Mutating an antibody Fv against a bacterial CbrC family protein

The target is a bacterial protein of the CbrC family, or possibly a single domain of one. The site lies mostly on helices and connecting loops in the C-terminal part of the sequence, where acidic side chains surround small hydrophobic patches.

Target sequence: MNPPLPLFRYHPEPLASGSIEASATTCQCCGKARGYVYTGSPYSRHELPPGSLCPWCIADGSGAARYEASFSDDYPLLDAGVAADIVTEVCERTPGYTA

The binder is an antibody Fv, and it starts as: VH: DVQLQESGPSLVKPSQTLSLTCSVTGDSLFSILWSWIRKFPGNRLEYMGYVSSRGHAYYNPSLKSRISITRDTSKNQYYLDLNSVTTEDTATYYCANIPYGYWGQGTLVTVSA VL: DIVLTQSPATLSVTPGNSVSLSCRASQSVDDFLHWYQQKSHESPRLLIKAASTLMSGIPSRFSGSGSGTDFTLSINSVETEDFGMYFCQQNLISPLTFGGGTKLEIK

Nothing here is measured at the bench: the structures are predicted, and each effect is judged by computation. Binder residues are marked HC for the heavy chain or LC for the light chain, and unmarked residues belong to the target. Numbering runs sequentially along each chain rather than by an antibody scheme. Each round mutates the incumbent, meaning the best design so far.

In the starting model, CDR-H1 reaches from A64 and E68 across to E92, CDR-H2 covers the stretch from D73 to D79, and CDR-H3 sits by T88, E92 and R93. The light chain meets D85 and I86, and LC D31 forms a salt bridge with R9.

Round 1 makes LC N91L and LC S94N in CDR-L3, and with these in place the Fv is predicted to bind worse. LC N91 lies against D85 and hydrogen bonds to it, while LC S94 only grazes G81. Leucine puts a branched hydrocarbon beside that carboxylate with no hydrogen bond to offer. That may be the cost, but the variant cannot be placed reliably enough to tell.

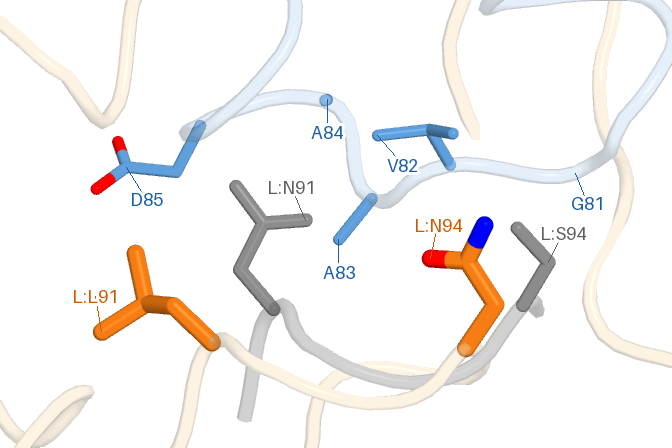
LC N91L and LC S94N beside target residues G81 to D85, with old side chains in gray, new ones in orange and the target in blue. In every panel, a dashed line is a polar contact in that particular model; the discussion ignores those that don't recur across predictions.

In round 2, the variant with LC F32L and LC N91V has a lower predicted affinity than the incumbent. LC F32, in CDR-L1, rests its ring on I86, and leucine offers less surface for that. Valine, meanwhile, cannot keep the hydrogen bond from LC N91 to D85. With no trustworthy model of the new complex, either loss could be responsible.

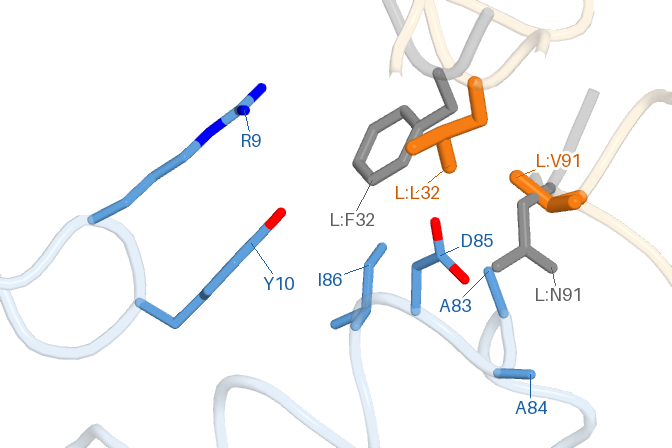
LC N91V and LC F32L with target residues R9, Y10 and A83 to I86.

Round 3 changes the binder by HC I32F and HC G55W, and what follows is a large loss in modelled binding. HC I32, in CDR-H1, fits among D74, C91 and E92, with its backbone hydrogen bonded to E92. HC G55, in CDR-H2, has no consistent contact. The variant's placement is uncertain, but a phenyl ring may crowd the isoleucine's niche, and replacing glycine may strain CDR-H2.

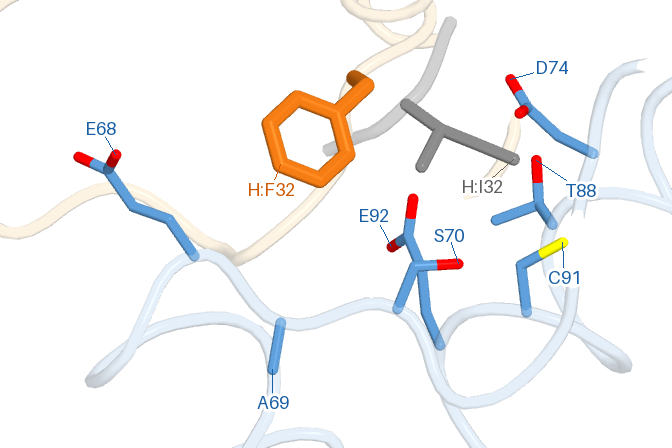
HC I32F, overlaid on the earlier design's pose, near target residues E68, D74, C91 and E92.

Round 4 tries HC I32V and HC G55R, and the resulting Fv is expected to bind less well. Valine keeps the branching but is a carbon shorter, so it may underfill the space by D74 and C91. Again there is no dependable pose. It is tempting to conclude that isoleucine is just the size for this niche, but both rounds also remove HC G55, which could equally explain them.

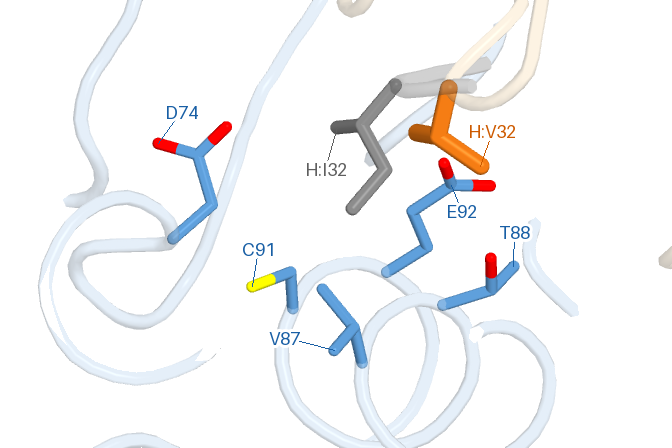
HC I32V, overlaid on the earlier design's pose, among target residues D74, V87, T88, C91 and E92.

In round 5, LC N91A with LC S94H gives a computed affinity higher than the incumbent's. LC A91 gives up the hydrogen bond to D85 but still lies against it. LC H94 settles on A83, where the serine merely brushed G81. Elsewhere, HC L33 gains V87 and LC F32 gains R9, while HC Y100 loses its hydrogen bond to R93.

So the asparagine's hydrogen bond is dispensable in this setting. Given the leucine and valine results, I suspect that a small residue lets the Fv seat more comfortably, though the histidine may deserve the credit. Both mutations are carried forward.

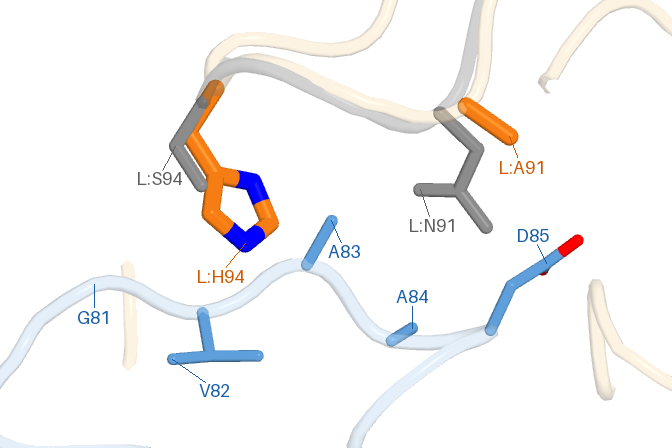
LC N91A and LC S94H alongside target residues G81 to D85.

Round 6 brings in HC H56W and HC Y100N, and the predicted consequence is severely impaired binding. In the incumbent, HC H56 of CDR-H2 leans on Y75 and L78, and HC Y100 of CDR-H3 spans T88 and R93 while hydrogen bonding to E92. Asparagine lacks the tyrosine's reach and flat face, and tryptophan may be too bulky for the histidine's place. No convincing complex emerges to test either idea.

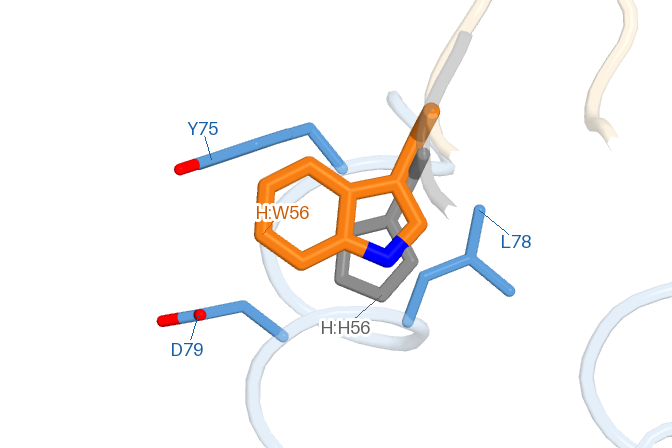
HC H56W with target residues Y75, L78 and D79.

With HC S31D and HC Y100L in round 7, the Fv is modelled to bind far worse. Both original residues hydrogen bond to E92. Aspartate would face that glutamate with a like charge, and the leucine side chain has no donor. Poor pairing with E92 is a reasonable inference, although the variant has no reliable binding geometry.

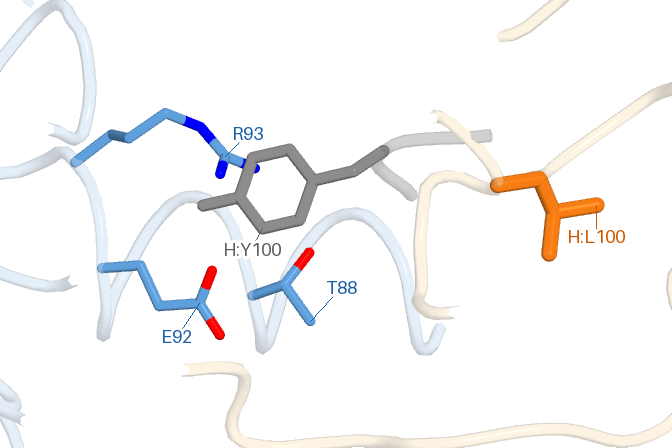
HC Y100L with target residues T88, E92 and R93.

Round 8 combines HC L29M with the reversion LC H94S, and predicted affinity is lower than the incumbent's. HC L29, in CDR-H1, touches A65, whereas methionine finds no lasting partner. LC S94 only skims A83, which the histidine covered. This fits a useful role for LC H94, but the loss at A65 could matter too.

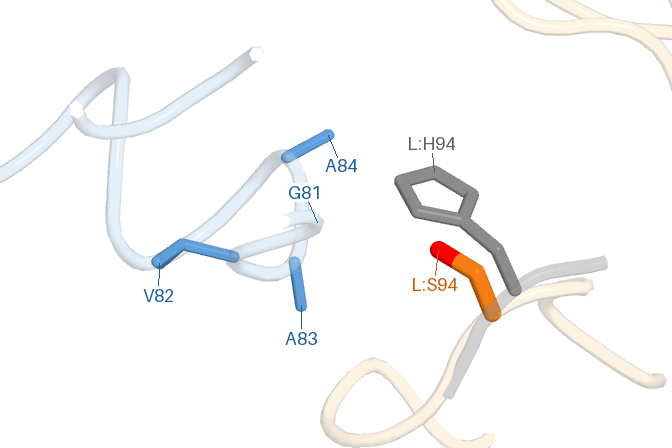
LC H94S next to target residues G81 to A84.

Round 9 introduces HC F30L and LC K49P, and modelled binding falls sharply. In CDR-H1, leucine keeps the phenylalanine's contact with E68. The framework residue LC K49 loses only a glancing touch on D85, and HC Y100 even regains its hydrogen bond to R93. The contacts do not explain so large a drop, though proline might disturb the framework backbone.

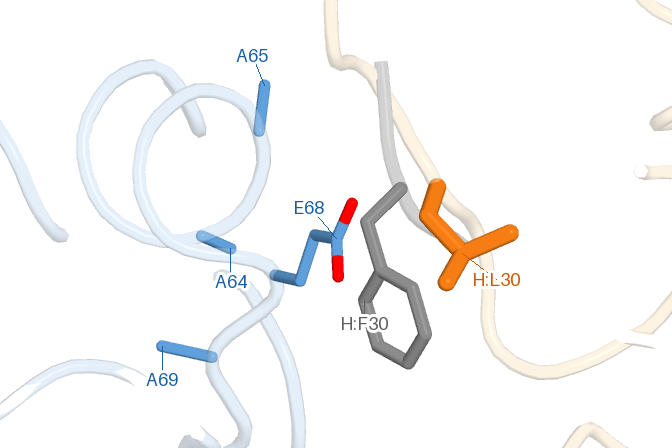
HC F30L with target residues A64, A65, E68 and A69.

Round 10 puts HC S28W and HC S31H into CDR-H1, and the Fv is predicted to bind better. HC S28 scarcely reaches A65 and R66, but tryptophan lies against both. An indole suits this helical surface, which offers an alanine methyl and the long arm of an arginine. HC H31 preserves the serine's hydrogen bond to E92. The added packing is the visible difference, but neither mutation is tested alone. Both join the incumbent.

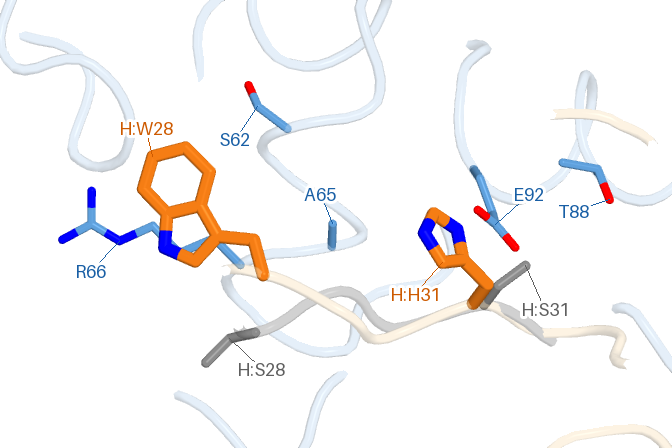
HC S28W and HC S31H with target residues S62, A65, R66, T88 and E92.

In round 11, the HC Y100W and LC L92S variant has a much lower computed affinity. Tryptophan still hydrogen bonds to E92 and touches R93, but it loses the tyrosine's packing against T88. In CDR-L3, serine drops a faint contact with I86. Farther off, HC W28 loses R66 while HC H56 picks up Y75, so perhaps the larger ring shifts the whole Fv a little.

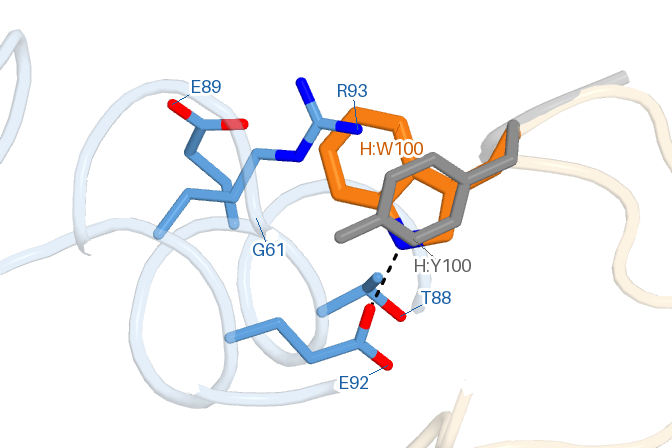
HC Y100W among target residues G61, T88, E89, E92 and R93.

Round 12 alters CDR-H2 by HC R54L and HC H56M, and the expected effect is a major weakening of binding. HC R54 forms salt bridges with D73 and D74, lies against Y75 and has a backbone hydrogen bond with it. Leucine manages only to touch D74. Methionine spreads over Y75, L78 and D79, where the histidine now meets just L78, but that wider contact apparently cannot make up for the lost charge pairing.

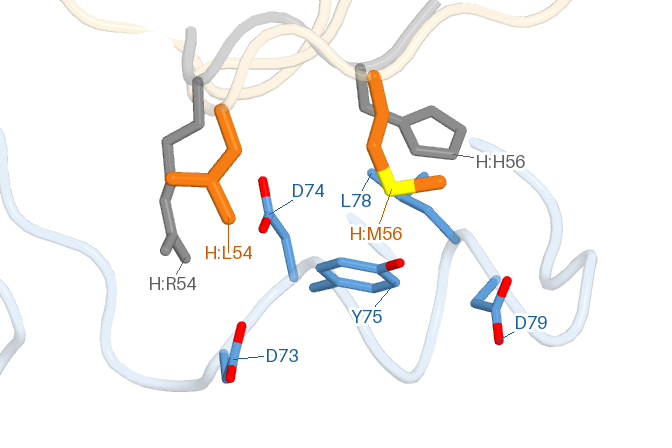
HC R54L and HC H56M facing target residues D73, D74, Y75, L78 and D79.

With HC R54G and HC I98V in round 13, the Fv is predicted to bind worse. Glycine keeps none of the arginine's contacts, and in CDR-H3 valine loses a marginal approach to D85. HC H56 gains Y75 and HC Y100 hydrogen bonds to R93, which may soften the loss. The missing salt bridges again seem the likeliest cause.

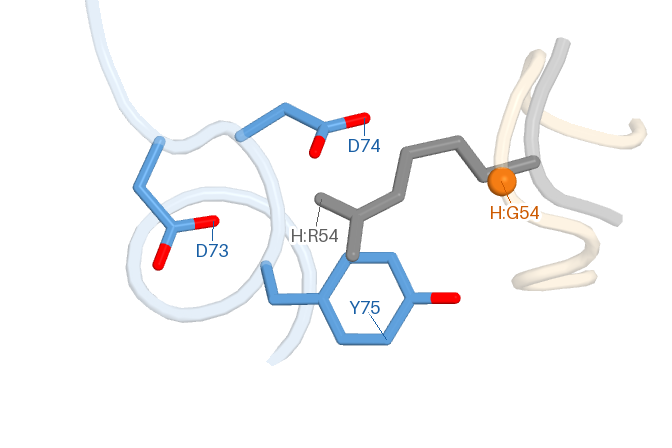
HC R54G with target residues D73, D74 and Y75.

Round 14 pairs HC F30V with HC P99K, and modelled affinity is far below the incumbent's. HC F30 lies across A65 and E68, and HC P99 holds CDR-H3 against A84, D85 and T88. Lysine might look attractive near D85, but it replaces a compact, rigid residue with a long, flexible one, and valine shortens the reach toward E68. These remain guesses, since the variant finds no well-defined position.

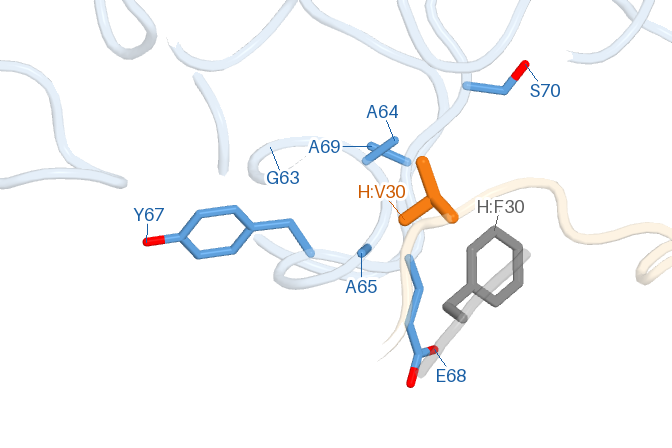
HC F30V, overlaid on the earlier design's pose, near target residues A64, A65, Y67 and E68.

Round 15 makes HC S52N and HC R54Y, and a steep decline in predicted binding follows. HC S52 sits just within reach of D74 and L78, where asparagine may be cramped. Tyrosine is large and can donate a hydrogen bond, but it brings no positive charge to D73 and D74. The new complex is too uncertain for its contacts to be read.

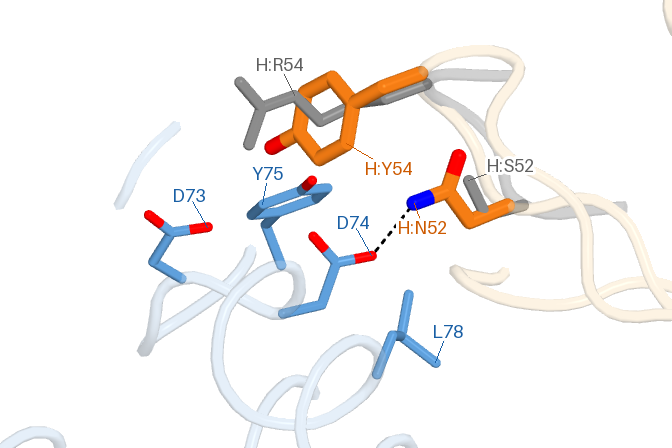
HC R54Y and HC S52N with target residues D73, D74, Y75 and L78.

Carrying HC H56G and LC L92I in round 16, the Fv is expected to bind much worse. Glycine removes the ring that rested on L78, and HC I32 also comes away from D74. LC I92 still brushes A83 but no longer I86. That change looks milder, so I lean toward lost packing and a looser CDR-H2 as the explanation.

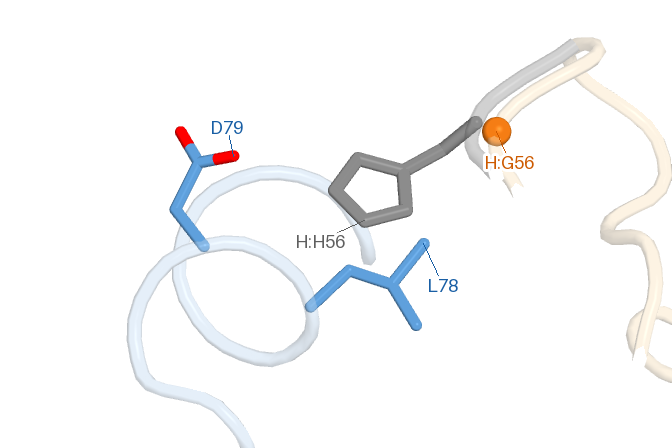
HC H56G beside target residues L78 and D79.

In round 17, HC F30G with LC K49R gives a far lower predicted affinity than the incumbent's. Glycine leaves A65 and hardly reaches E68, and nearby HC W28 loses R66, suggesting that the phenyl ring helps to organize CDR-H1. LC R49, like the lysine, keeps a positive charge close to R93. HC Y100 recovers its hydrogen bond to R93 without rescuing the variant.

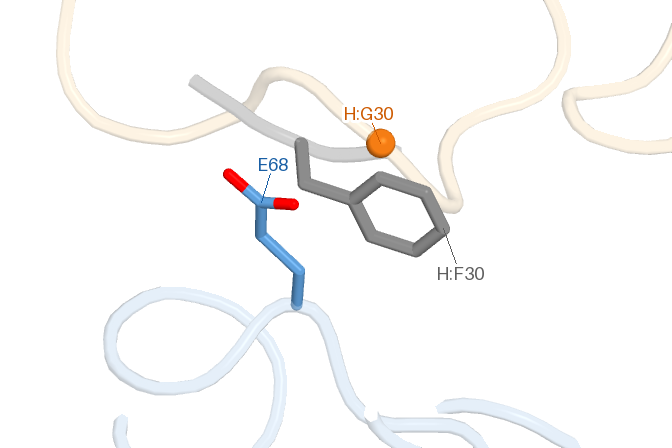
HC F30G by target residue E68, with the old binder overlaid on the new pose.

The best design overall is the incumbent from round 10, which carries HC S28W, HC S31H, LC N91A and LC S94H. It is predicted to bind far better than the starting Fv, although confidence in its modelled interface is only moderate.

Final sequence: VH: DVQLQESGPSLVKPSQTLSLTCSVTGDWLFHILWSWIRKFPGNRLEYMGYVSSRGHAYYNPSLKSRISITRDTSKNQYYLDLNSVTTEDTATYYCANIPYGYWGQGTLVTVSA VL: DIVLTQSPATLSVTPGNSVSLSCRASQSVDDFLHWYQQKSHESPRLLIKAASTLMSGIPSRFSGSGSGTDFTLSINSVETEDFGMYFCQQALIHPLTFGGGTKLEIK

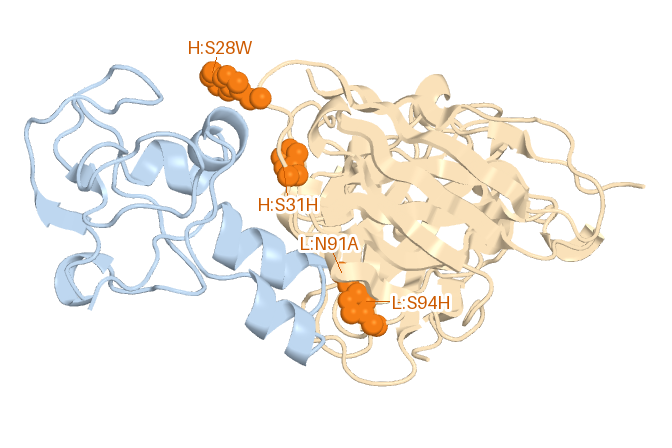
The final complex, with the target in pale blue, the binder in pale orange and the side chains that differ from the start as orange spheres.

What the predictions favor is a binder that answers the target's carboxylates while covering the nonpolar surface between them. That means a positive charge at HC R54 for D73 and D74, and hydrogen bond donors for E92, with histidine or serine at HC position 31 and tyrosine at HC position 100. LC H34 partners D85 and LC D31 partners R9, though neither is varied.

For packing, the models favor aromatic HC W28 and HC F30 along the stretch from A65 to E68, branched HC I32 by C91, and compact HC P99 by A84 and T88. HC H56 covers L78 together with the unmutated HC L33 and HC Y50. On the light chain, small LC A91 against D85 does well alongside the ring of LC H94 on A83, with LC F32 over R9 and I86.

The predictions argue against neutralizing HC R54, putting an acid beside E92, replacing HC Y100, cutting contact rings back to glycine, or using leucine or valine at LC position 91. They also suggest care with backbone-sensitive changes, such as removing HC G55 or HC P99 or adding a framework proline. An extra hydrogen bond is no guarantee of progress, since the one to R93 vanishes in an improved design and returns in several poorer ones. Because every mutation comes with a partner, each of these preferences is an inference from paired changes.